User: The target is the ribonuclease P protein component from Enterococcaceae.

Target sequence: MKKAYRIKKEKEFQQIIENKQSFANRNFIVYVYESPENTHFRVGLSVGKKVGNAVTRNYVKRLIRTSLYDMKGMIQPNYNIVLIARPQVINLSLEEVKKNIVHVFKLANLMK

Starting nanobody, numbered sequentially along the chain: EVQLVESGGGLVQAGGSLRLSCVASGIDGDFYFAAWYRQPPGNERDWVATILDERTFYADSVKGRFTVSRDNAKNTLYLQMNSLEPEDTATYYCWDELERIWGQGTLVTVSS

Advisor: Every structure and binding outcome here is a computed prediction, with no experimental measurement behind it.

User: Would D30L+L98F strengthen how the binder grips the target?

Advisor: No, it is predicted to weaken the grip. In the starting binder, D30 in CDR1 rests against target K50, and the backbone of L98 in CDR3 hydrogen-bonds to target R86. The candidate has no reliable pose, so its contacts cannot be read. Removing an acid beside a lysine could matter, as could the bulkier ring. The start remains the running best.

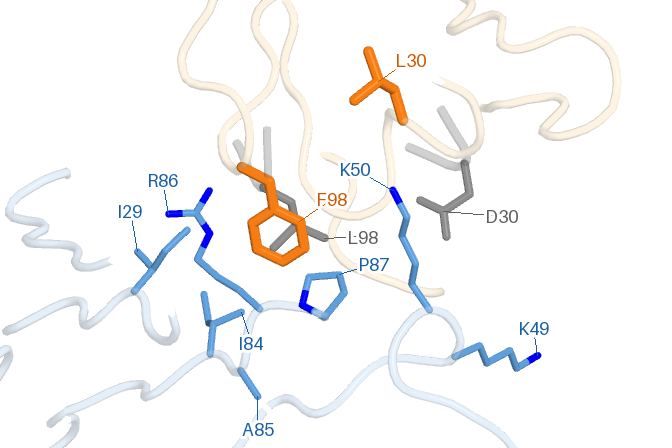
D30L+L98F near target K50 and R86, with old side chains gray, new ones orange and target residues blue. The close-ups each come from a single predicted structure, whose polar contacts are dashed; some don't hold up in repeat predictions, and the text doesn't count them.

User: Would G29N+F33I, both in CDR1, hurt how this binder sticks?

Advisor: No, it should help, actually. G29 has no steady contact, while N29 grazes target K50. F33 lies against target Y31 and I84, and the smaller I33 keeps only Y31. Elsewhere, binder E97 gains a hydrogen bond to target S22 and contact with I29, and binder L98 settles against R86. CDR3 may be seating better, though neither swap can take sole credit. This becomes the running best.

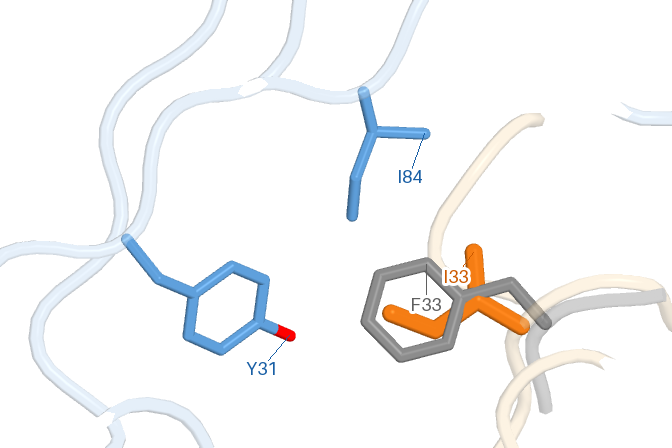
F33I beside target Y31 and I84.

User: Is Y58R+E97G likely to strengthen binding?

Advisor: No, it is predicted to weaken it greatly. Y58 in CDR2 only brushes target E18, whereas E97 in CDR3 hydrogen-bonds to target S22 and Y31 and touches I29. No dependable pose emerges. Glycine has no side chain to make those bonds, which makes E97G the likelier cause, although it is not isolated. Both swaps are dropped.

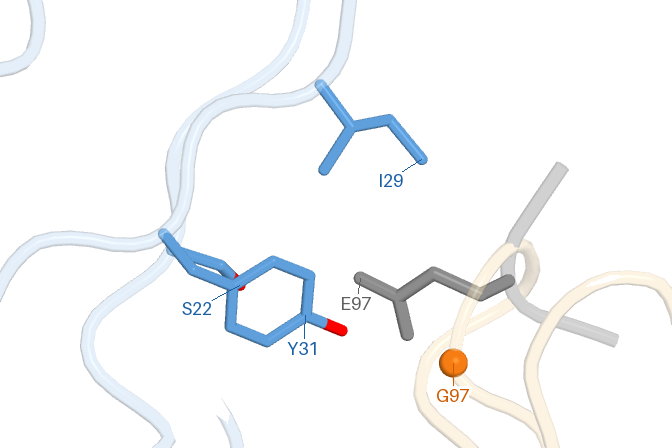
E97G near target S22, I29 and Y31.

User: Is the R100Y variant predicted to strengthen or weaken binding?

Advisor: Predicted to weaken it. R100 in CDR3 leans on target A24, while the tyrosine gives that up and only skims target R86. Binder E97 gains some contact with target Y31. These small shifts do not clearly explain the decline, and R100 stays.

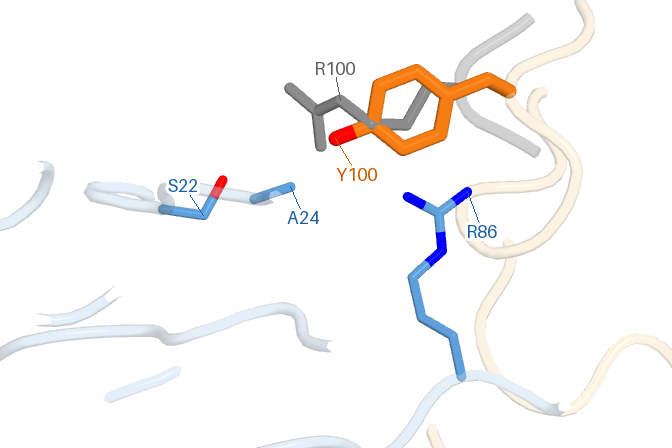
R100Y near target S22, A24 and R86.

User: Could L98M cost the binder some of its grip?

Advisor: No, the modelled grip tightens. M98 keeps leucine's backbone hydrogen bond and contact with target R86, and also reaches target I84. A flexible, unbranched side chain plausibly fits this spot better. Binder Y32 gains a hydrogen bond to the target's V47 backbone and contact with K49, and framework Y37 meets target K20, though binder F57 loses target E18. L98M joins the running best.

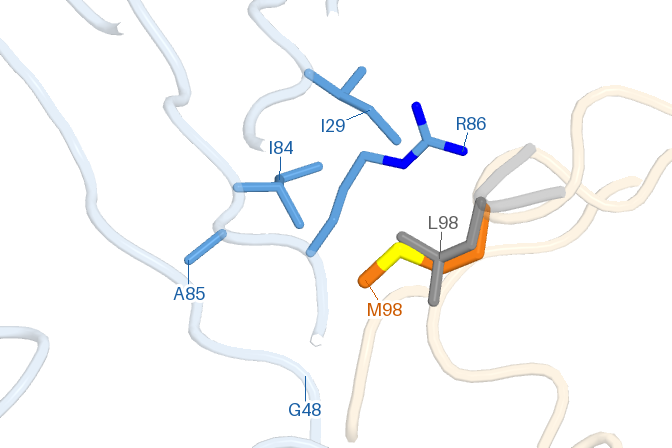
L98M beside target I84, A85 and R86.

User: Would D30A+Y32S strengthen the grip?

Advisor: No, the predicted grip is far weaker. In CDR1, D30 contacts target K50, and Y32 lies along target S46, V47, G48 and K49, hydrogen-bonding to the V47 backbone. The candidate cannot be placed with confidence. Serine is probably too short to cover that stretch, and alanine removes a charge that suits the nearby lysine. Neither swap is kept.

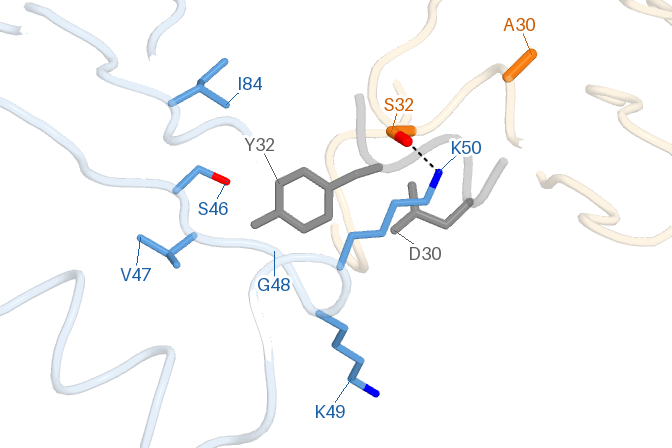
D30A+Y32S along the target stretch from S46 to K50.

User: Would F57N hurt how the binder sticks?

Advisor: Yes, it is predicted to hurt badly. F57 in CDR2 covers F13, Q14 and I17 on a target helix. Asparagine touches only Q14, to which it forms a hydrogen bond. Among other shifts, binder Y32 trades target K49 for I84, and binder R100 leaves target A24. The new bond apparently cannot replace a ring covering nonpolar surface, so F57 stays.

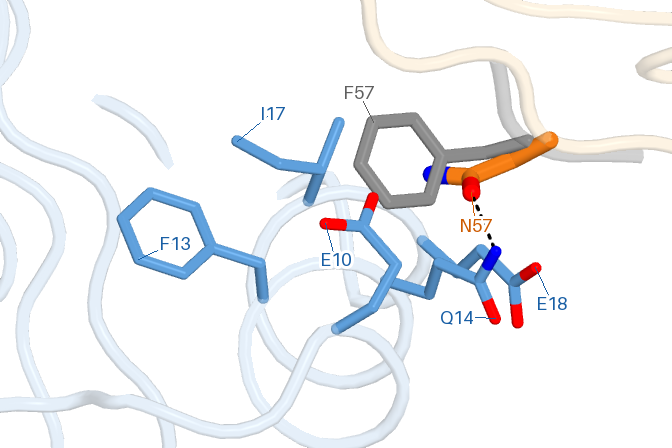
F57N against target F13, Q14 and I17.

User: Is T50S+R55K, both in CDR2, likely to strengthen binding?

Advisor: No, binding is expected to fall sharply. T50 sits against target I17, which serine, one methyl group smaller, hardly reaches. R55 contacts target F13 and forms a salt bridge with E10, but lysine keeps only F13. Binder Y32 also loses target K49. Keeping the positive charge does not preserve the salt bridge here, perhaps because arginine's reach and shape matter. The swaps' shares are unknown, and both are dropped.

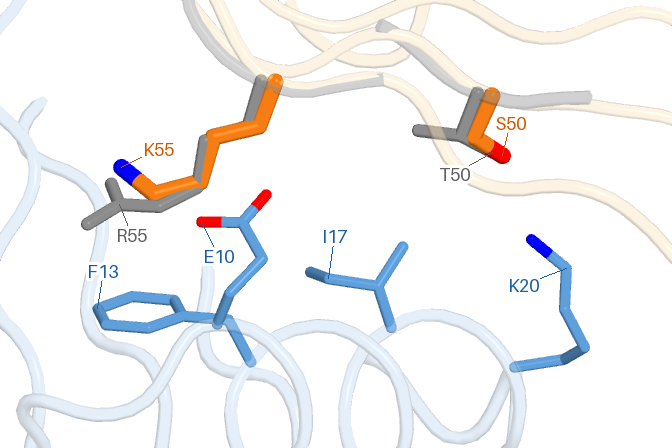
T50S+R55K near target E10, F13 and I17.

User: Is Y32V+R55L predicted to strengthen or weaken binding?

Advisor: Predicted to weaken it greatly. Of the target stretch that Y32 covers, valine retains only G48, and the hydrogen bond to V47 disappears. L55 still touches target F13 but cannot form a salt bridge with E10. New contacts elsewhere, including binder I33 with target I17, come with losses such as binder W47 leaving target K20. Nonpolar contact seems a poor substitute for the two polar anchors. The running best is unchanged.

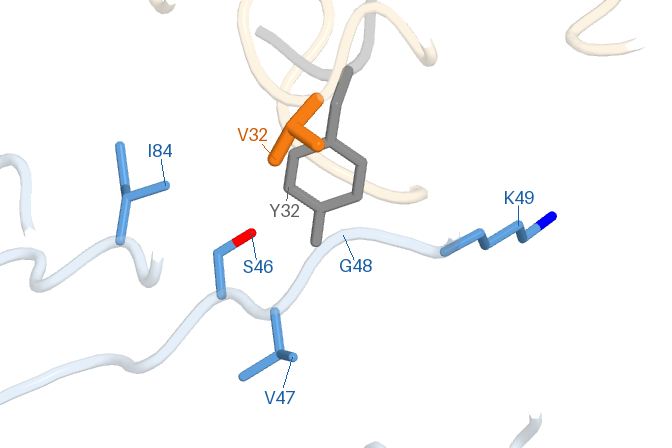
Y32V beside target S46, V47, G48 and K49.

User: Could M98W cost the binder some grip?

Advisor: Yes, the predicted grip loosens. Tryptophan touches target I29 and R86 but loses methionine's contact with I84 and the backbone hydrogen bond to R86. Binder Y32 also shifts toward target I84, giving up V47 and K49. The large, rigid ring probably disturbs the fit of both loops, so M98 stays.

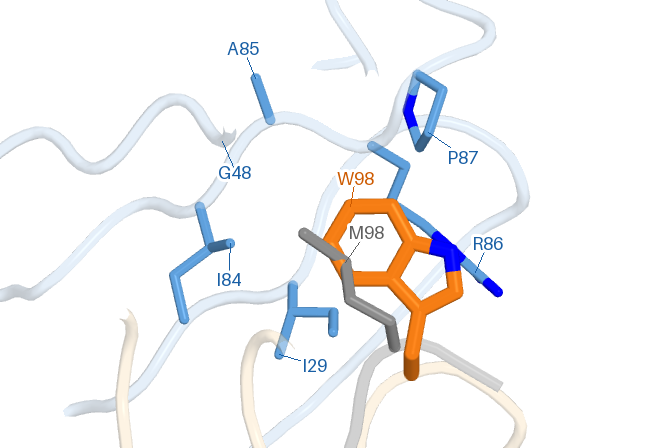
M98W among target I29, I84 and R86.

User: Would D53M+E97V strengthen the grip?

Advisor: No, the computed grip is much weaker. D53 in CDR2 forms a salt bridge with target K49, and E97 hydrogen-bonds to target S22 and Y31. The candidate yields no trustworthy pose. Neither nonpolar replacement can make those bonds, so either could be responsible, and neither is carried forward.

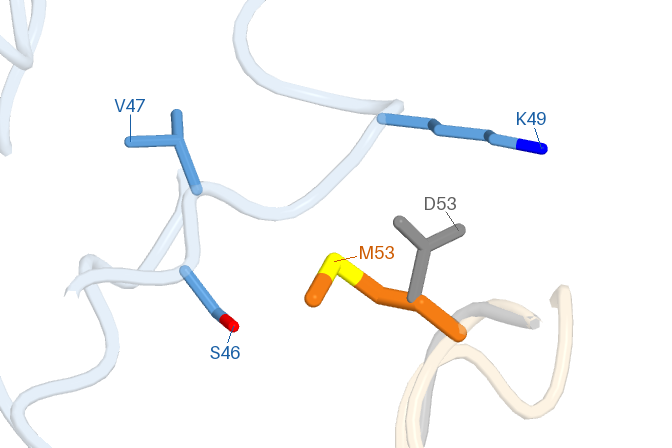
D53M near target S46, V47 and K49, with the variant laid onto the earlier design's pose.

User: Would N29S+R100Q hurt how the binder sticks?

Advisor: No, it is predicted to help a great deal. S29 grazes target K50 just as N29 does, and Q100 only brushes target A24 and R86, where R100 rests on A24. Elsewhere, binder L52 gains target I84, M98 gains P87, and F57 trades F13 for E18, while binder Y37 loses target K20.

The local contacts do not explain so large a gain. Removing a positive charge near target R86 might help, but the uncharged tyrosine at 100 fares worse than arginine, so charge cannot be the whole story. The pair enters the running best with the credit undivided.

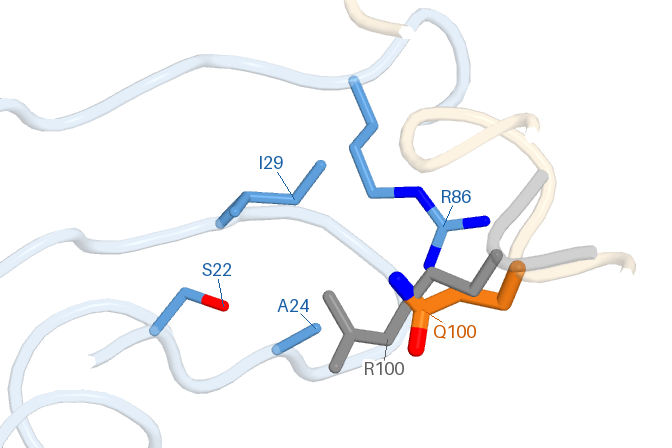
R100Q near target A24 and R86.

User: Is L52G likely to strengthen binding?

Advisor: No, it is predicted to weaken it severely. L52 in CDR2 spans target I17 and I84, linking a helix and a strand through nonpolar contact. With glycine, no convincing pose is found. The swap probably leaves a hole between those isoleucines and may loosen the loop as well. L52 stays.

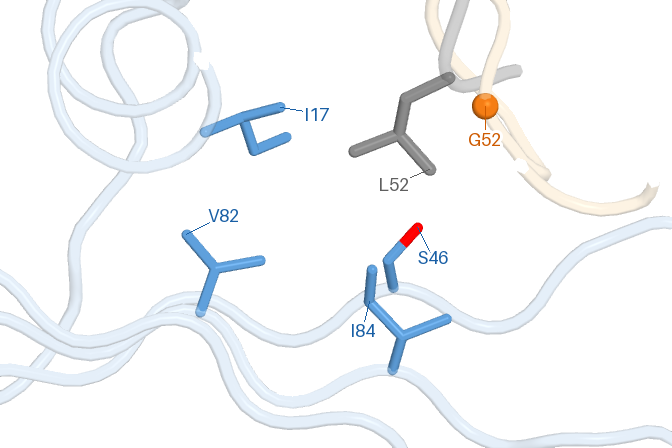
L52G near target I17 and I84.

User: Is Y32F+E97N predicted to strengthen or weaken binding?

Advisor: Predicted to weaken it by a wide margin. In the running best, Y32 hydrogen-bonds to target S46 and the V47 backbone, and E97 to target S22 and Y31. The candidate's placement is too uncertain to give contacts. Phenylalanine keeps the ring but lacks the hydroxyl, while asparagine is shorter than glutamate and uncharged. Either could break the hydrogen bonding, and both are dropped.

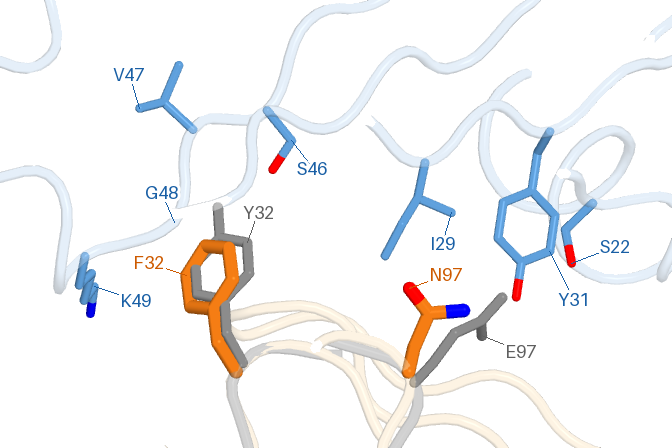
Y32F+E97N near target S22, Y31, S46 and V47, with the variant laid onto the earlier design's pose.

User: Could L52I+R55N cost the binder some grip?

Advisor: Yes, the modelled grip loosens drastically. L52 contacts target I17 and I84, while R55 contacts target F13 and pairs with E10. No reliable pose results. Asparagine cannot make that salt bridge, and isoleucine's branch near the backbone may fit differently, though its own effect is unknown. The running best stands.

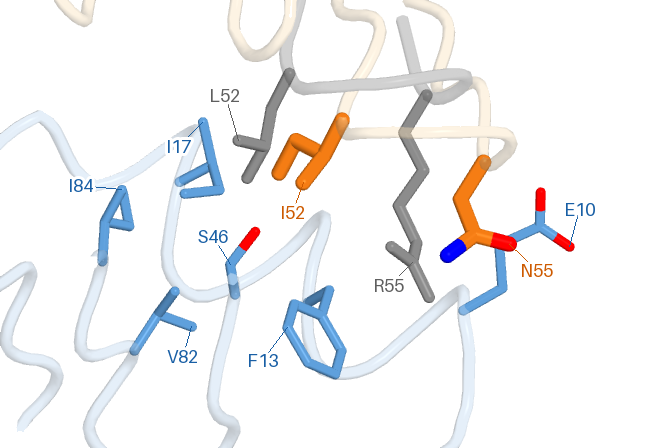
L52I+R55N near target E10, F13, I17 and I84.

User: Would D28E+E97R strengthen the grip?

Advisor: No, the predicted grip is far weaker. D28 in CDR1 lies against target K50, making a salt bridge and a backbone hydrogen bond, and the longer E28 keeps only the backbone bond. R97 still hydrogen-bonds to target S22 and touches I29, but loses Y31. Binder Y32 and D53 both lose target K49, and binder M98 moves from target P87 to I29. Reversing a charge against this lysine- and arginine-rich surface plausibly adds to the loss. Neither swap is kept.

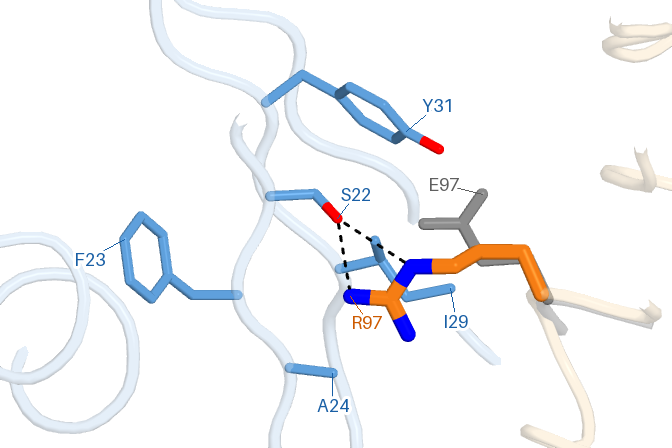
E97R near target S22, I29 and Y31.

User: Which design is best overall, and what does this target want from a binder?

Advisor: The best carries G29S+F33I+L98M+R100Q relative to the start. It is predicted to bind far better, with a confidently modelled interface.

Final sequence: EVQLVESGGGLVQAGGSLRLSCVASGIDSDFYIAAWYRQPPGNERDWVATILDERTFYADSVKGRFTVSRDNAKNTLYLQMNSLEPEDTATYYCWDEMEQIWGQGTLVTVSS

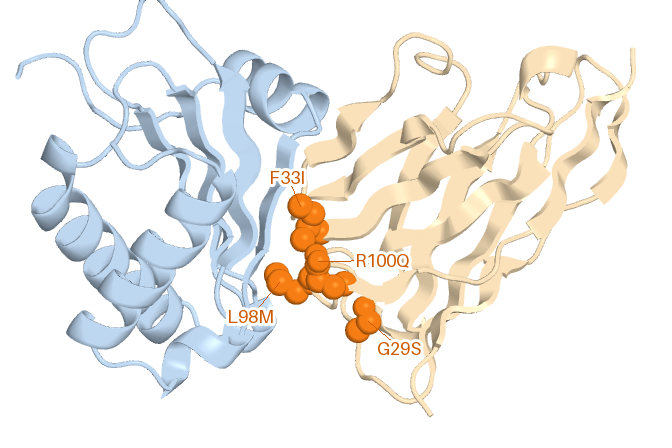
The final complex, with the target pale blue, the binder pale orange and side chains that differ from the start as orange spheres.

The predictions favor acids facing the target's lysines: binder D28 and D30 at K50, and D53 and E54 at K49. They favor tyrosine at binder 32, lying along target S46 to K49 with its hydrogen bonds, and glutamate at 97, bonding to target S22 and Y31. Every candidate that changes either position fares far worse, though always with a second swap present.

On the target's helix, they favor nonpolar cover of I17 by binder T50, L52 and F57, with single swaps supporting the leucine and the aromatic ring. Around it, binder R55 pairs with target E10, K63 pairs with E18, and W47 lies against E18 and K20. Near target R86, flexible methionine at binder 98 is preferred to leucine or tryptophan. Binder S29, I33 and Q100 are favored only as parts of paired swaps.

The predictions argue against shrinking the nonpolar side chains over target I17, placing large rings at binder 98 or 100, and giving up salt bridges or hydrogen bonds for nonpolar contact. Even similar replacements, such as lysine at binder 55 or glutamate at 28, can lose a modelled salt bridge.